# Designing a minibinder for a tetratricopeptide repeat protein

The target is a tetratricopeptide repeat protein from Catellatospora coxensis, possibly a single domain of it.

Target sequence: QARAMKEDVLGRLRRLLGDDHPDTISASGSLASTLHSLGDYGRARAMKEDVLGRLRRLLGDDHPATLDARFDIAVMDTFRGSLITARSEADDICRHQTRILGARHPDTQRTRELSDYLALRMGGRVKTSAKKPKRKK

Starting 84-residue minibinder: MSEEEYLEILLRFFAVYLHAFFFFADNPEVEDEFFKYYKKLYNREEGAIEDVKDFLKKIYEEYGDEIENPDFKKALEDLIELLD

This is the structural model for those sequences.
Amino acid sequence: QARAMKEDVLGRLRRLLGDDHPDTISASGSLASTLHSLGDYGRARAMKEDVLGRLRRLLGDDHPATLDARFDIAVMDTFRGSLITARSEADDICRHQTRILGARHPDTQRTRELSDYLALRMGGRVKTSAKKPKRKK
Amino acid sequence: MSEEEYLEILLRFFAVYLHAFFFFADNPEVEDEFFKYYKKLYNREEGAIEDVKDFLKKIYEEYGDEIENPDFKKALEDLIELLD
């Protein structure tokens, strides 16, 4: 039901305000998040990429809204198993946020946590239950 | 509990949080609670495991029927079971 409502709202905002209006972009991003939460990962990512492209063009690479869209895509890439790409993006986002918002800003901390999580996932240092003892021969 | 078991719980909780991040996009108070409990786990606070178990059960009771994504539902159910 939230999906259908958000689709209707987005359609109305596009007609009234156009694709590049901040309210239209926000509604598109909200629908993308809902689609991801429903498991429609392909549409969700495609919509968020479109949102990112508009935000970059309108607000620039350093605007918090642009960085938020990039963060969302990095999370979506994590679910796709693109862990190297996701971590590279999280690290770059975190550098921008640290410069612009500060290291203690909640958005910066959230991005650092994602980077740390991805490092643990990728490191192979998390021991498996099947780790063998020393060899007999 | 071994460090390996603790790290598994921490990683599984963050994975659940990433699902919740999009599911609760319109409910920032719930997202804030996930982050609070993640920090409790990360910092090895006394009672964090029990607190997380109680929190996840509450989330499942209140929102479980609304979770249509089978990956999210399984991740949540599996972690709750691991903590029981």
């Amino acid at each position: 039901q939230a999906r259908a409502m958000k689709e209707d709202v987005l359609g109305r905002l596009r007609r009234l305000l156009g694709d590049d209006h901040p309210d239209t972009i926000s509604a598109s991003g909200s629908l993308a998040s809902t689609l991801h939460s429903l498991g429609d990962y392909g549409r969700a990512r495609a919509m968020k990429e479109d949102v990112l492209g508009r935000l970059r063009r309108l607000l620039g690479d350093d605007h918090p809204a642009t960085l938020d869209a990039r963060f969302d895509i990095a999370v979506m890439d994590t679910f796709r198993g693109s862990l190297i790409t996701a971590r590279s993006e999280a690290d770059d986002i975190c550098r921008h946020q640290t410069r612009i918002l500060g290291a203690r800003h909640p958005d910066t901390q959230r991005t650092r946590e994602l980077s740390d999580y991805l490092a643990l996932r990728m490191g192979g240092r998390v021991k498996t239950s099947a780790k063998k003892p020393k060899r007999k021969k | 509990m071994s460090e390996e078991e603790y790290l598994e719980i921490l990683l599984r909780f963050f994975a659940v949080y990433l699902h919740a991040f999009f599911f609760f996009a319109d409910n920032p108070e719930v997202e804030d609670e996930f982050f609070k409990y993640y920090k409790k786990l990360y910092n090895r606070e006394e009672g964090a495991i029990e607190d997380v178990k109680d929190f996840l059960k509450k989330i499942y009771e209140e929102y479980g029927d609304e979770i249509e994504n089978p990956d999210f539902k399984k991740a949540l159910e599996d972690l709750i079971e691991l903590l029981d």

The binder's first helix lays Leu11, Phe14, Leu18 and Phe22 across the target's helices, from target Leu120 and Tyr117 past Val75 to His36. Its second helix meets target Glu113. All structures, and all judgements that binding rises, falls or holds, are computed rather than measured. Each candidate makes substitutions in the baseline, the best binder so far.

## The first helix and its surroundings

Where do leucine 7 to methionine, leucine 11 to phenylalanine and phenylalanine 21 to aspartate leave the binder?

Result: Far behind the baseline in predicted binding, with no reliable placement. Binder Phe21 lies against target Phe71 and Asp72, so aspartate may replace packing with charge repulsion.

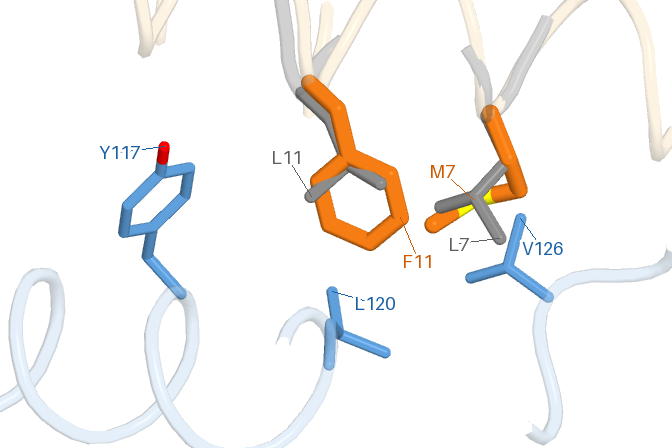
Phe11 and Met7 overlaid on the baseline near target Tyr117, Leu120 and Val126, with old side chains gray, new ones orange and target residues blue. In every panel, a dashed line is a polar contact in that particular model; the discussion ignores those that don't recur across predictions.

Do phenylalanine 21 to tyrosine, phenylalanine 22 to tyrosine and alanine 25 to tyrosine reduce affinity?

Result: Yes, predicted affinity falls sharply. All three tyrosines hydrogen-bond to target Asp72, but binder Phe23 leaves target Ser37. The new bonds may not repay the cost of burying polar groups.

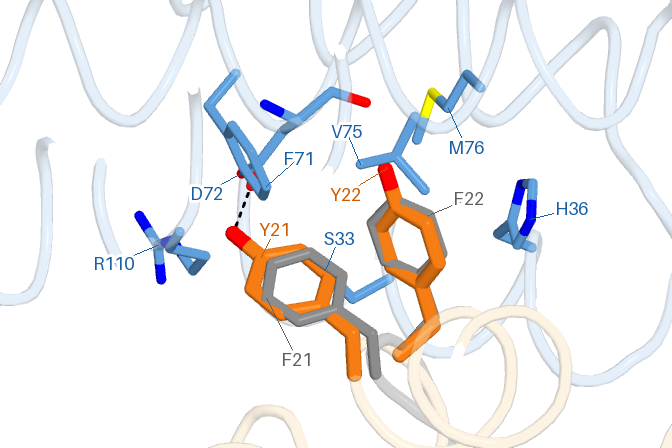
Binder Tyr21 and Tyr22 near target His36, Phe71 and Asp72.

Do histidine 19 to tyrosine, phenylalanine 22 to lysine and phenylalanine 35 to lysine favor or disfavor binding?

Result: They strongly disfavor predicted binding, and no dependable complex emerges. Binder Phe22 sits among target Ser33, His36, Asp72, Val75 and Met76, a partly hydrophobic pocket probably ill suited to lysine.

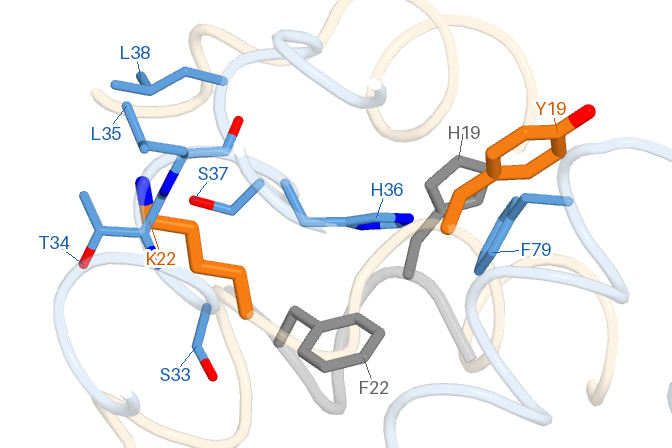
Lys22 and Tyr19 overlaid on the baseline near target His36 and Phe79.

Where does a candidate with phenylalanine 14 to tyrosine and asparagine 69 to lysine stand?

Result: Far behind in modelled binding, its position uncertain. A hydroxyl may fit poorly against target Glu113, Leu114 and Tyr117, or losing binder Asn69's hydrogen bond to target Tyr41 may matter.

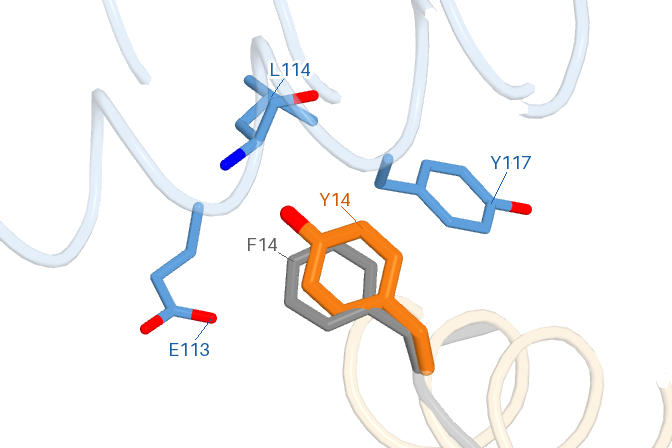
Tyr14 overlaid on the baseline near target Glu113, Leu114 and Tyr117.

Do phenylalanine 14 to methionine, leucine 18 to phenylalanine and glutamate 68 to serine weaken binding?

Result: Yes, computed affinity drops steeply, with no convincing docking. Binder Leu18 nestles among target Val75, Phe79, Leu114 and Tyr117, where a ring may be too bulky.

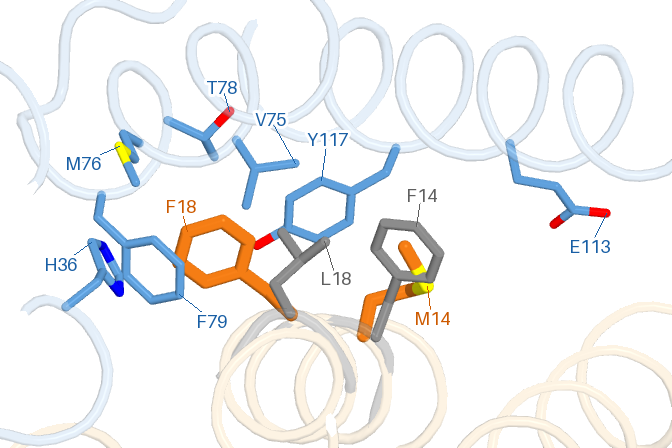
Phe18 and Met14 overlaid on the baseline near target Val75, Phe79 and Tyr117.

How does a candidate with leucine 7 to tyrosine, leucine 18 to valine and phenylalanine 21 to tyrosine compare?

Result: It is predicted to trail the baseline badly. The binder shifts, and its shorter Val18 reaches target Val75 and Phe79 but not Leu114 or Tyr117, suggesting that leucine bridges these helices.

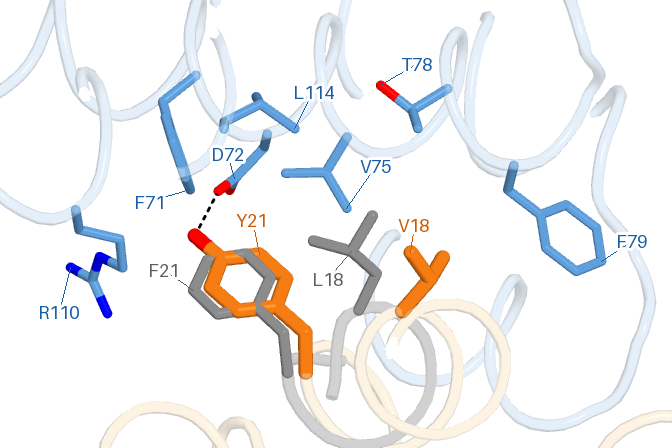
Binder Val18 and Tyr21 near target Asp72, Val75 and Phe79.

Is binding helped or hindered by leucine 11 to glutamine, tyrosine 38 to histidine and aspartate 51 to glutamate?

Result: Predicted binding is helped, and this becomes the baseline. Binder Gln11 keeps target Tyr117 and Leu120 and adds Arg121, while binder Tyr42 gains a hydrogen bond to target Asp116. Either could contribute. Binder His38 preserves the bond to target Glu113, and binder Glu51 makes no lasting contact.

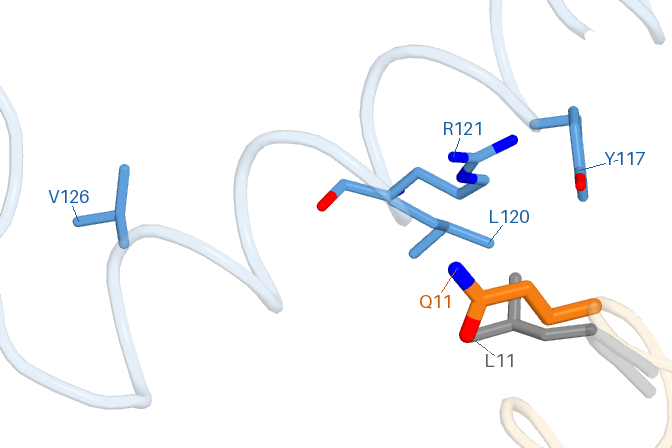
Binder Gln11 near target Tyr117, Leu120 and Arg121.

Do leucine 7 to serine and phenylalanine 14 to leucine reduce affinity?

Result: Yes, a large decrease is predicted. Binder Ser7 loses target Leu120, and binder Leu14 keeps target Tyr117 but not Glu113 or Leu114. The smaller side chains apparently cover too little surface.

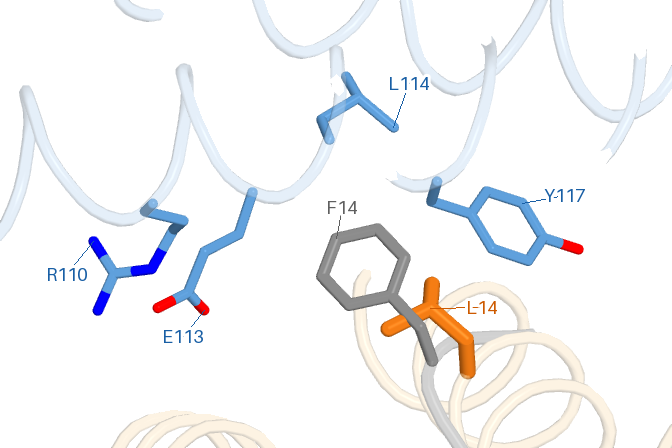
Binder Leu14 near target Glu113, Leu114 and Tyr117.

Do glutamine 11 to methionine and phenylalanine 21 to tyrosine favor or disfavor binding?

Result: They favor predicted binding, and both enter the baseline. Binder Met11 keeps the same neighbors with a more hydrophobic chain, while Tyr21 retains its ring packing and adds a hydrogen bond to target Asp72. Earlier setbacks involving this tyrosine probably reflect its companion substitutions.

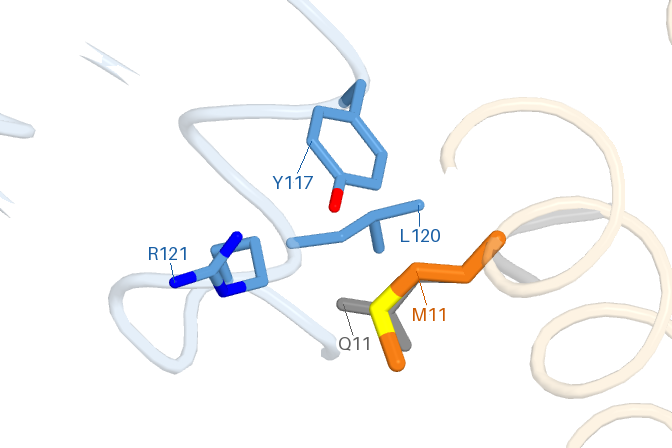
Binder Met11 near target Tyr117, Leu120 and Arg121.

## The loops and the pocket around target His36

Where do phenylalanine 23 to leucine, aspartate 26 to asparagine and glutamate 68 to arginine leave the binder?

Result: Behind the baseline in predicted binding. Binder Leu23 still meets target Ser37, but neutral Asn26 forfeits the salt bridge to target Lys6, a plausible cost. Binder Arg68 only grazes target Leu38.

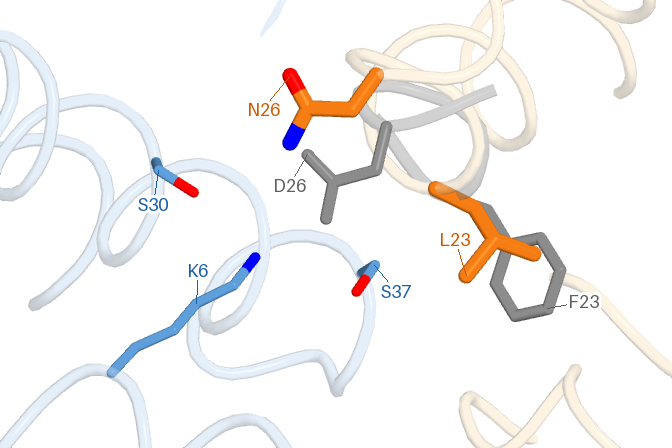
Binder Asn26 and Leu23 near target Lys6, Ser30 and Ser37.

Do methionine 11 to leucine, phenylalanine 14 to methionine and phenylalanine 22 to asparagine lower affinity?

Result: Yes, modelled affinity is much lower. The binder moves, and its Asn22 retains only His36 from the target pocket. The other substitutions give up target Arg121 and Glu113, so lost packing is a likely cause.

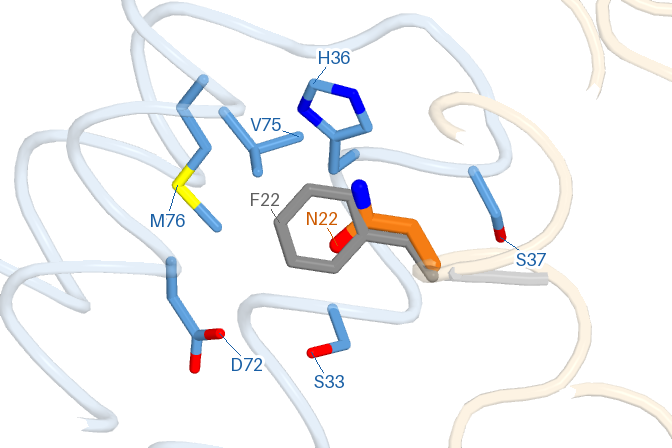
Binder Asn22 near target His36, Val75 and Met76.

Do methionine 11 to tyrosine, tyrosine 21 to aspartate and phenylalanine 22 to isoleucine help or hinder binding?

Result: They greatly hinder predicted binding, leaving no trustworthy arrangement. Aspartate would again face target Asp72, and branched isoleucine may fill the pocket less well than a flat ring.

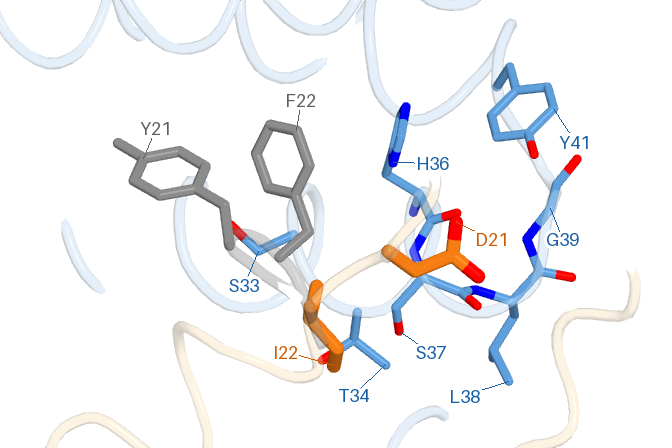
Ile22 and Asp21 overlaid on the baseline near target Ser33, His36 and Ser37.

## Both helices and the interface rim

Where does a candidate with leucine 10 to phenylalanine, lysine 39 to methionine and tyrosine 42 to lysine stand?

Result: Ahead in predicted binding, making it the baseline. Binder Lys42 forms salt bridges with target Glu113 and Asp116, suggesting useful charge matching. Binder Met39 trades a hydrogen bond to target Gln109 for packing against Glu113, and binder Phe10 brushes target Leu120. Elsewhere, binder Asp32 pairs with target Arg110, and binder Met11 reaches target Val126.

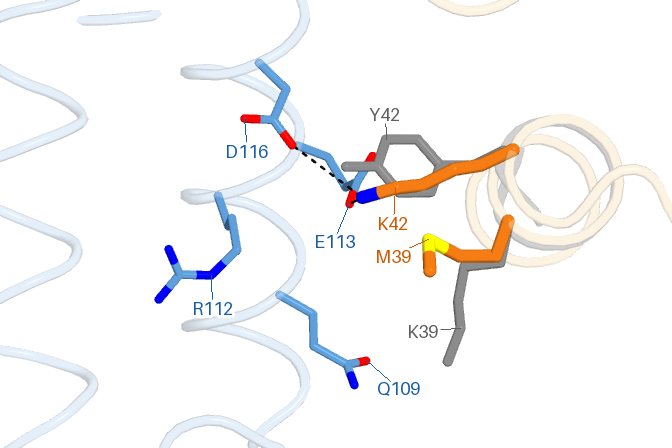
Binder Lys42 and Met39 near target Gln109, Glu113 and Asp116.

Do phenylalanine 10 to tryptophan, arginine 12 to glutamate and aspartate 71 to valine reduce affinity?

Result: No, predicted affinity seems steady, and the baseline stays. Binder Trp10 rests against target Leu120, perhaps offsetting the lost hydrogen bond from binder Arg12 to target Ser129. Position 71 loses only marginal contacts.

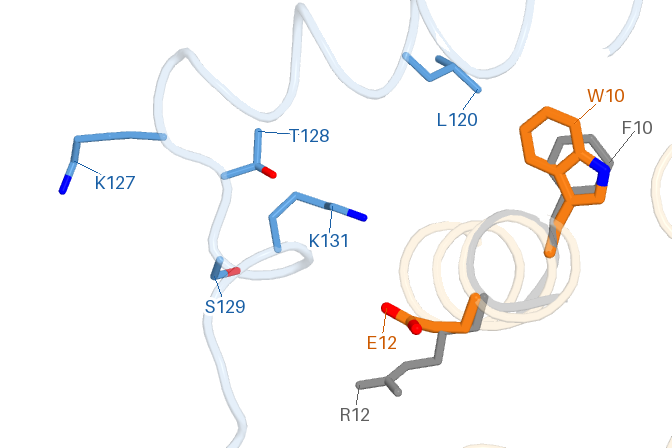
Binder Glu12 and Trp10 near target Leu120 and Ser129.

Do leucine 18 to glutamate and lysine 42 to aspartate favor or disfavor binding?

Result: They strongly disfavor computed binding. The binder shifts, its Glu18 loses target Leu114 and Tyr117, and its Asp42 lies near target Glu113. Charge in a hydrophobic site and repulsion between acids probably both hurt.

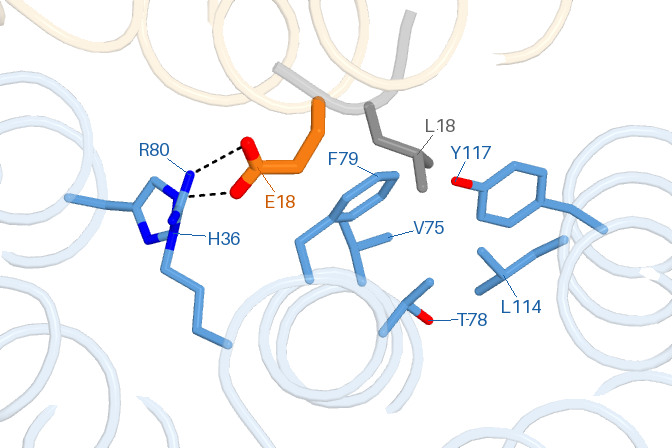
Binder Glu18 near target His36, Val75 and Phe79.

Where do histidine 19 to tyrosine and glutamate 68 to asparagine leave the binder?

Result: About level in predicted binding, so neither is kept. Either ring at position 19 meets target Phe79, while binder Asn68 only skims target Leu38 and binder Met11 loses target Val126. This tolerance points to the lysines as the trouble in the earlier Tyr19 candidate.

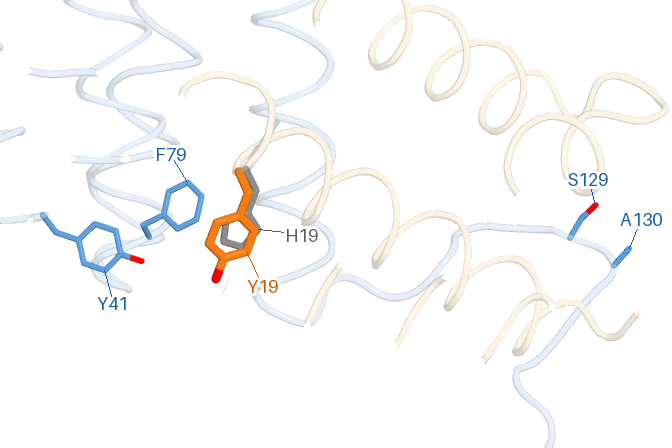
Binder Tyr19 near target Phe79.

Do phenylalanine 22 to threonine and phenylalanine 35 to histidine weaken binding?

Result: Yes, much weaker binding is expected. Binder Thr22 keeps only target Ser33 and His36, probably underfilling the pocket. Binder His35 loses packing against target Gln109, Arg110 and Glu113, and the salt bridge to target Lys6 disappears.

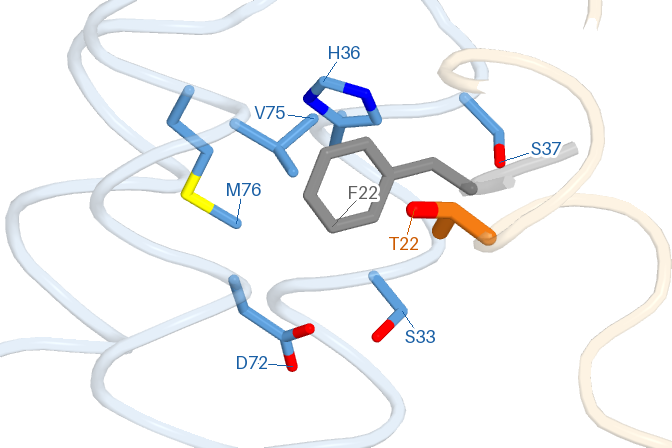
Binder Thr22 near target Ser33, His36 and Val75.

## The whole interface

The best design overall: MSEEEYLEIFMRFFAVYLHAYFFFADNPEVEDEFFKYHMKLKNREEGAIEEVKDFLKKIYEEYGDEIENPDFKKALEDLIELLD

It carries Phe10, Met11, Tyr21, His38, Met39, Lys42 and Glu51, has a confidently modelled interface, and is predicted to bind far better than the start.

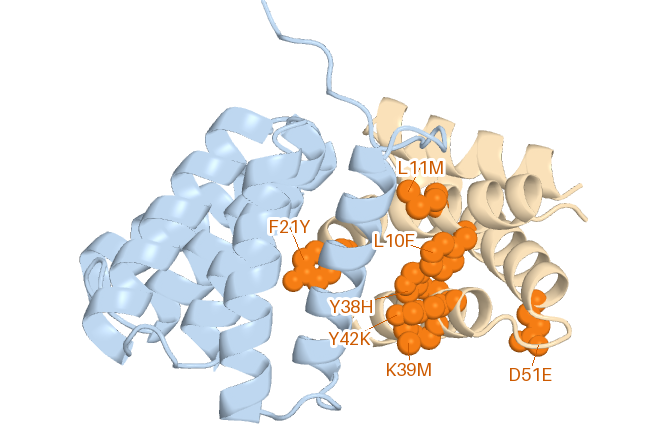
The final complex, with the target pale blue, the binder pale orange and substituted side chains as orange spheres.

The predictions favor a hydrophobic core on the binder's first helix: Phe14 against target Leu114 and Tyr117, Leu18 spanning target Val75 and Leu114, and Phe22 between target His36 and Met76. Every candidate altering these positions fares much worse, although no substitution is tested alone.

Around that core, they favor flexible methionine at binder position 11, tyrosine at 21 bonding to target Asp72, and phenylalanine retained at 35. Charges do best when complementary, with binder Asp26 facing target Lys6 and binder Lys42 facing target Glu113 and Asp116. Binder positions 10, 12, 19 and 71 appear more forgiving. The predictions discourage shrinking, enlarging or adding polarity to the core side chains, and placing acids at 21 or 42, beside the target's own.